Target, a DUF1788 domain-containing protein from Acinetobacter: MSVIDDRLSLIFERLNNEKFLKNKSLSNDMPYWVFDYNPEDELIVRDFLLKKLVPRFSKESLNFHVIDLYDVMLSMLESRNLLERTYSLELSKGFDLLKKTMDSVLEQKKVASYIVDHFLHDTPSFIILHGVGSCFPYIKAPALLNALHGVTGFTPVLLFFPGSYDGNKFETLNIIEPDPYYRAFRLVPEKTSSELKTLNIEI

Starting minibinder: SFAEFVEMMARLEQILRDVERSDDMDGVLRAVDEAEEDLRKIDVSPYQRIILQAFVDFARQEARKKKRAMQ

Backbone model:
Amino acid sequence: MSVIDDRLSLIFERLNNEKFLKNKSLSNDMPYWVFDYNPEDELIVRDFLLKKLVPRFSKESLNFHVIDLYDVMLSMLESRNLLERTYSLELSKGFDLLKKTMDSVLEQKKVASYIVDHFLHDTPSFIILHGVGSCFPYIKAPALLNALHGVTGFTPVLLFFPGSYDGNKFETLNIIEPDPYYRAFRLVPEKTSSELKTLNIEI
Amino acid sequence: SFAEFVEMMARLEQILRDVERSDDMDGVLRAVDEAEEDLRKIDVSPYQRIILQAFVDFARQEARKKKRAMQ
Repeated sequence: MSVIDDRLSLIFERLNNEKFLKNKSLSNDMPYWVFDYNPEDELIVRDFLLKKLVPRFSKESLNFHVIDLYDVMLSMLESRNLLERTYSLELSKGFDLLKKTMDSVLEQKKVASYIVDHFLHDTPSFIILHGVGSCFPYIKAPALLNALHGVTGFTPVLLFFPGSYDGNKFETLNIIEPDPYYRAFRLVPEKTSSELKTLNIEI
Repeated sequence: SFAEFVEMMARLEQILRDVERSDDMDGVLRAVDEAEEDLRKIDVSPYQRIILQAFVDFARQEARKKKRAMQ
């Protein structure tokens, strides 16, 4: 078992113990949770999410949505007939114009509204977001979470984030300039085998 | 390019489906090796390369696990 596997195995228990799954009341002032991980583990994390964690939530009859932000990005581009045009634009006009076009189409309030309109088919008890690393630099976690506050209300969100979150800032892919964000909890802050062994003693 | 990134993502997703659905793990492993070689040739950002390499590494690991289980 690697460190990432041990951290993943704690997710359901902690969501359950932290009242994320039990207390869906409107009194939750900080409904966002982050599971951060090394970007190289992206597929290990995704596989666990889709093959272990999601089936567990379904078995508990929880009402939730799992949203791959890469799918959202591609869907938004396709809805405007821009996917093929972005290919042509980059070849003919260069990256700077592509980046400007993508930033306009994928502005974070537009992304948040698109998620609500096309990926949320009801009002779920909670939302899981993943795949944000595949959307860099067009979709960024702090701006997206801020935009979601305006459209999802108090619906809890679990973000799977490739990089680091320390409670005060995001470091996307562990190499991007830190971006402040204070309104989320760290689901599994432990990063080392030593820290995880301490938890095993307490069980 | 963005086009090369999207095309390689789709290719690697198909390889991951083949790991689950195919009985020919030697063929799947060849497809992984070919994708990794082609990944070296495309012009993608360092961040995109990290993600694509994670797909390659995972697909190889899962195909090897399945091949051992089939013996």

All structures and changes in binding here are computed, not measured.

## Design 1: E13->K

The swap reverses the charge of E13, in the binder's first helix, which forms a salt bridge with the target's R46. With E13->K on the binder, predicted binding is far down against the running best, here the starting sequence. The variant cannot be placed on the target with confidence. The likely cause is that lysine repels the arginine that glutamate attracts.

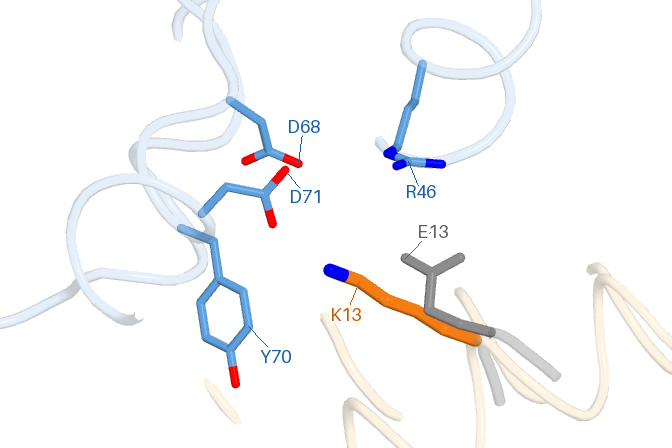
E13->K, with the old side chain in gray, the new one in orange, and target residues R46, D68, Y70 and D71 in blue. In every panel, a dashed line is a polar contact in that particular model; the text follows the consensus of the predictions, so the two can differ.

## Design 2: Y47->L

Y47, in the binder's third helix, rests against the target's F136 and L173. The predicted binding verdict for Y47->L is much worsened, so tyrosine stays. No reliable complex emerges. Leucine is hydrophobic too, which suggests that this spot needs the ring's reach, its flat face or its hydroxyl.

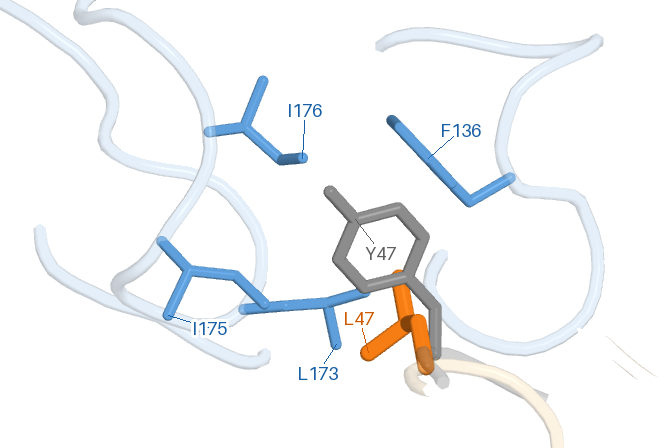
Y47->L laid onto the earlier design's pose, beside target residues F136, L173, I175 and I176.

## Design 3: F2->K

F2, at the start of the binder's first helix, nestles among the target's M73, L77, Y87, M102 and Y138 and has a backbone hydrogen bond to its E90. In mutant F2->K, modelled target binding is greatly diminished, and the swap is dropped. The binder's placement becomes uncertain, probably because burying a charge in so hydrophobic a pocket is costly.

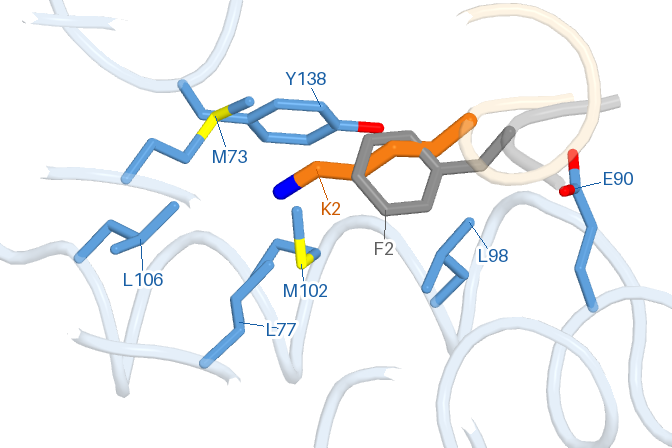
F2->K overlaid on the earlier pose, among target residues including M73, L77, M102 and Y138.

## Design 4: I50->V

The binder's I50, in the third helix, touches P39 in a target loop. Predicted engagement of the target by the I50->V variant intensifies, and it becomes the running best. Valine touches the same proline, so the contacts do not explain the gain. A shorter branched side chain may simply sit more easily against the loop.

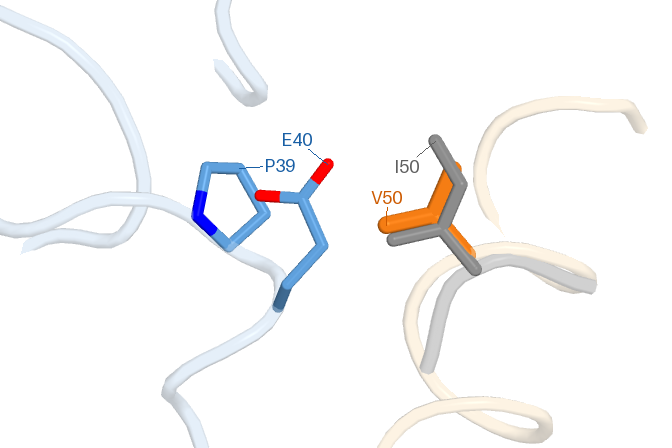
I50->V next to target residues P39 and E40.

## Design 5: E13->W

A bulky, neutral ring replaces the binder glutamate that pairs with the target's R46. The binder bearing E13->W is predicted to underperform the running best by a wide margin, and E13 is kept. The modelling finds no dependable bound arrangement. Tryptophan and lysine both give up the salt bridge, which points to the negative charge as the feature that matters.

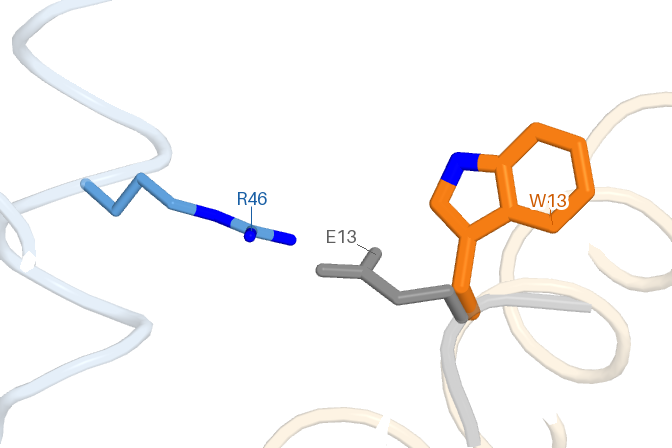
E13->W placed on the earlier pose, with the target's R46.

## Design 6: F2->I

This swap keeps binder position 2 hydrophobic but removes the ring lying among the target's M73, L77, Y87, M102 and Y138. F2->I is expected to weaken binding severely and is not carried forward. There is no trustworthy pose to inspect. Isoleucine is shorter and branches near the backbone, so it plausibly leaves much of the pocket empty.

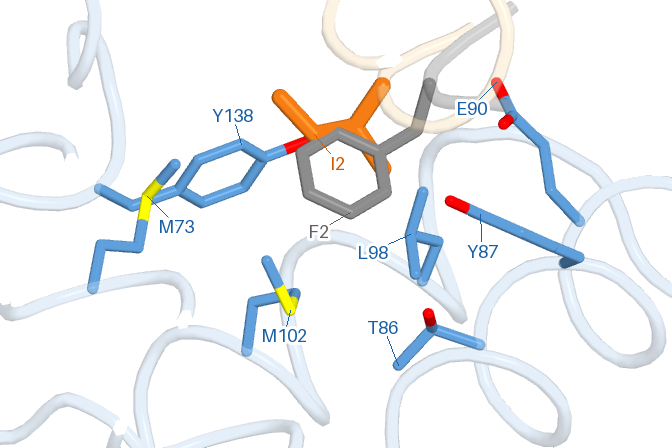
F2->I laid onto the earlier pose, with target residues including M73, Y87, M102 and Y138.

## Design 7: F55->E

F55, in the binder's third helix, lies against L43 and R46 on a target helix. With F55->E on the binder, computed binding is sharply down against the running best, which stands. The variant's position on the target is unresolved. Glutamate could in principle pair with R46, but that apparently cannot replace a ring covering the leucine and the arginine's nonpolar stem.

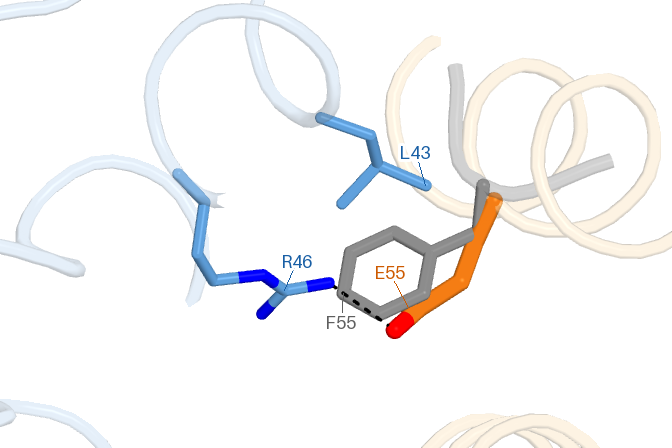
F55->E beside target residues L43 and R46.

## Design 8: A3->R

The small A3, in the binder's first helix, touches the target's Y87. For A3->R the predicted verdict is improved binding, and the swap joins I50->V in the running best. Arginine also leans on Y87, and the binder's V6 gains contact with the target's L74. The longer side chain may cover the ring better, and its charge may suit the target's nearby E84.

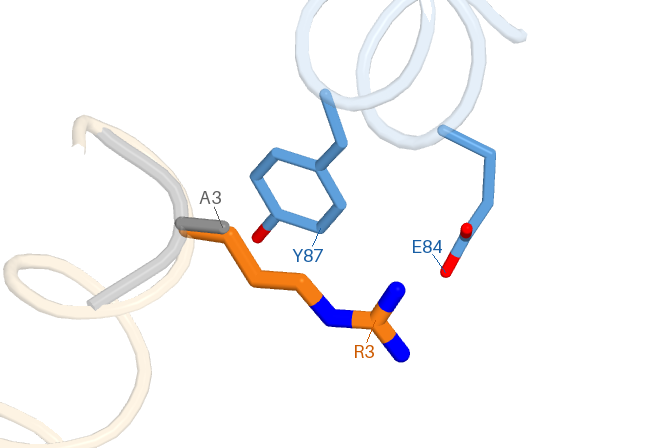
A3->R with target residues E84 and Y87.

## Design 9: S1->Y

The binder's first residue, S1, lies just ahead of the helix and only grazes the target's E90. Mutant S1->Y shows diminished target binding in the prediction, so serine remains.

Tyrosine makes a backbone hydrogen bond to E90, and the binder's F2 picks up the target's L83, T86 and L98. Elsewhere, the binder's Y47 loses the target's I176. The binder may shift in a way that costs more than the added contacts return.

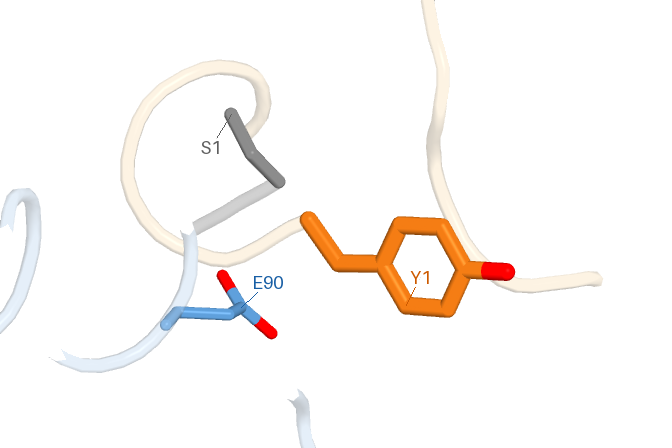
S1->Y near the target's E90.

## Design 10: F2->L

Leucine takes the place of the binder ring enclosed by the target's M73, L77, Y87, M102 and Y138. Modelled engagement of the target by the F2->L variant wanes steeply, and the running best is unchanged. Leucine keeps Y87 and the backbone hydrogen bond to E90, and it touches the target's L98, but it no longer reaches M73, L77, M102 or Y138. An underfilled pocket is the likely reason.

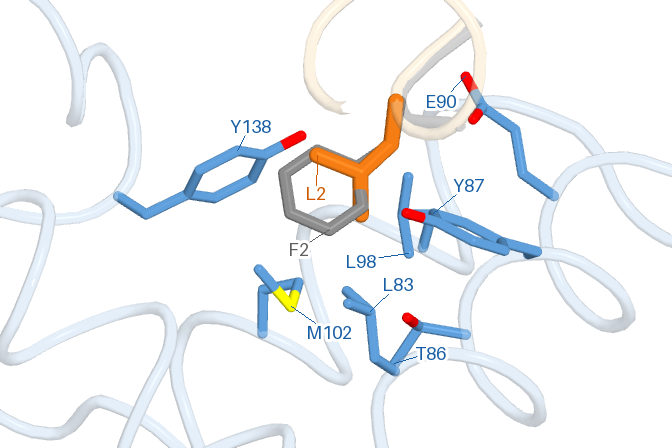
F2->L among target residues including Y87, E90, L98, M102 and Y138.

## Design 11: R3->F

An aromatic ring replaces the binder's R3, which lies against the target's Y87. The binder bearing R3->F underperforms the running best in the prediction and is set aside. Phenylalanine still meets Y87, but the binder's F2 loses that tyrosine and its Y47 loses the target's I176. The new ring may compete with its neighbour for Y87, and the positive charge may also be missed.

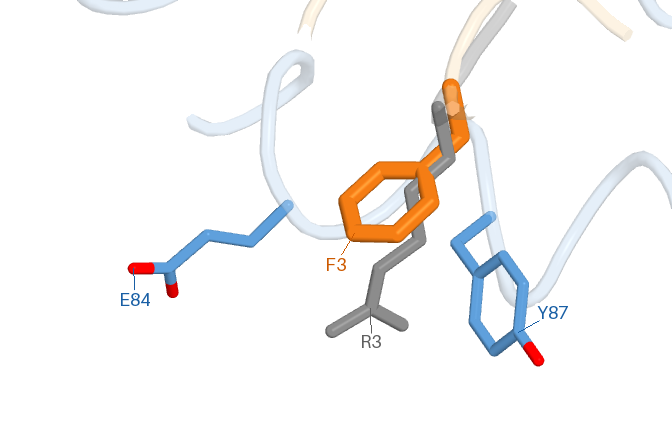
R3->F alongside target residues E84 and Y87.

## Design 12: F2->M

Flexible methionine stands in for the binder's F2 in the target pocket of M73, L77, Y87, M102 and Y138. F2->M is expected to weaken binding greatly, so phenylalanine is retained. No convincing pose results. Together with the lysine, isoleucine and leucine variants, this suggests that the pocket needs the size and shape of a rigid ring as well as hydrophobicity.

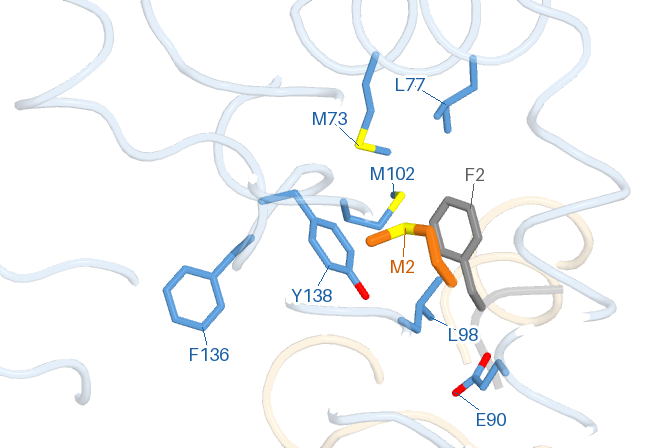
F2->M overlaid on the earlier pose, with target residues including M73, L77, M102 and Y138.

## Design 13: R3->K

This swap keeps a long, positive side chain at binder position 3, where arginine contacts the target's Y87. With R3->K on the binder, predicted binding is about flat against the running best, which keeps arginine. Lysine rests on Y87 as well. Since alanine and phenylalanine both fare worse than arginine, length combined with positive charge seems to be what counts.

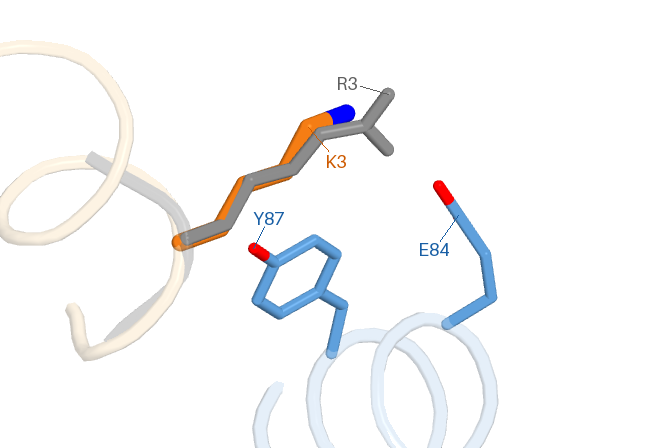
R3->K beside target residues E84 and Y87.

## Design 14: V6->T

V6, in the binder's first helix, touches the target's L74, and threonine trades one of its methyl groups for a hydroxyl. The computed verdict on V6->T is improved binding, making this the running best.

Threonine hydrogen bonds to the target's Y87 in place of the L74 contact. The binder's F2 gains the target's L83, while its Y47 leaves I176, meets P39 and hydrogen bonds to the backbone of P162 on the target. A polar partner for Y87 probably helps, as may the reseating of Y47.

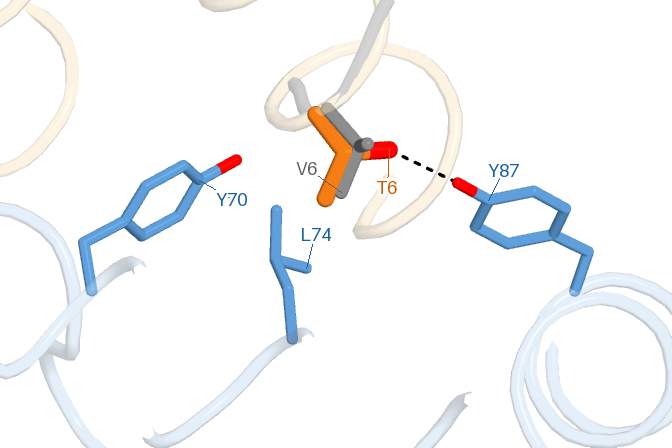
V6->T with target residues Y70, L74 and Y87.

## Design 15: S1->H

Histidine replaces the binder's S1, which makes only glancing contact with the target's E90. In mutant S1->H, predicted target binding is diminished, and the swap is not kept.

Histidine hydrogen bonds to E90 through both backbone and side chain and touches the target's F95. However, the binder's E4 now sits close to the like-charged E90. The binder's Y47 also loses the target's P39 and P162, and its Q48 loses a hydrogen bond to the backbone of the target's F136. As with tyrosine here, local gains appear to be outweighed by costs elsewhere.

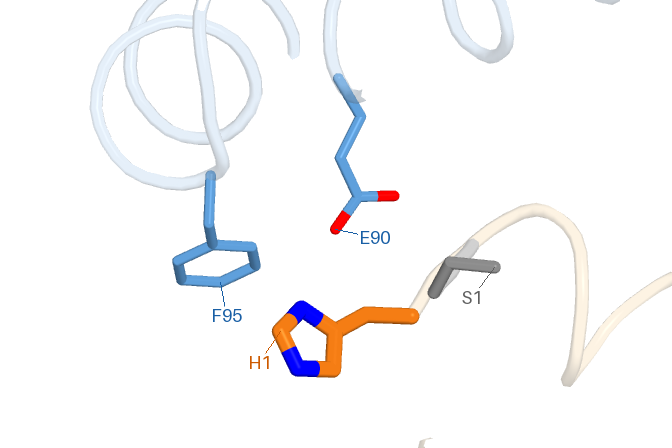
S1->H near target residues E90 and F95.

## The best design overall

The best of the series is design 14, carrying A3->R + V6->T + I50->V. It is predicted to bind far better than the start, and its interface is modelled with confidence.

Its sequence: SFREFTEMMARLEQILRDVERSDDMDGVLRAVDEAEEDLRKIDVSPYQRVILQAFVDFARQEARKKKRAMQ

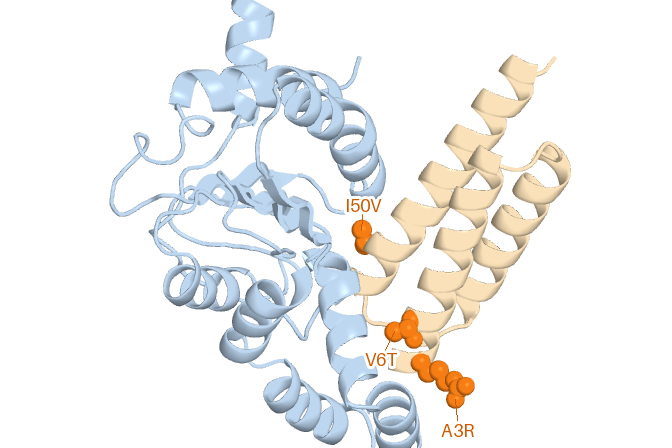
The whole final complex, with the target in pale blue, the binder in pale orange, and the side chains from A3->R + V6->T + I50->V as orange spheres.

## What this target wants from a binder

The predictions favor aromatic anchors on the binder's first and third helices, together with an acid at position 13. F2 fills the target pocket lined by M73, L77, L83, Y87, L98, M102 and Y138. Y47 lies among the target loops around F136, P162 and L173, F55 covers the target's L43 and R46, and E13 pairs with that arginine. Every replacement tried at these positions brings a large predicted loss.

Around the anchors, the predictions favor a long, positive side chain at binder position 3, where arginine rests on the target's Y87 and forms a salt bridge with its E84 in the final model. They also favor threonine at 6 to hydrogen bond with Y87, and a compact valine at 50 against the target's P39 and E40. The binder's F5, M9, I51, A54 and F58 add packing, and its E20 pairs with the target's K51, but no swap tests these.

The changes to avoid are aliphatic or charged substitutes for the anchor rings, loss of the acid at 13, phenylalanine at 3, and a ring in place of S1, where new local contacts come with weaker predicted binding overall.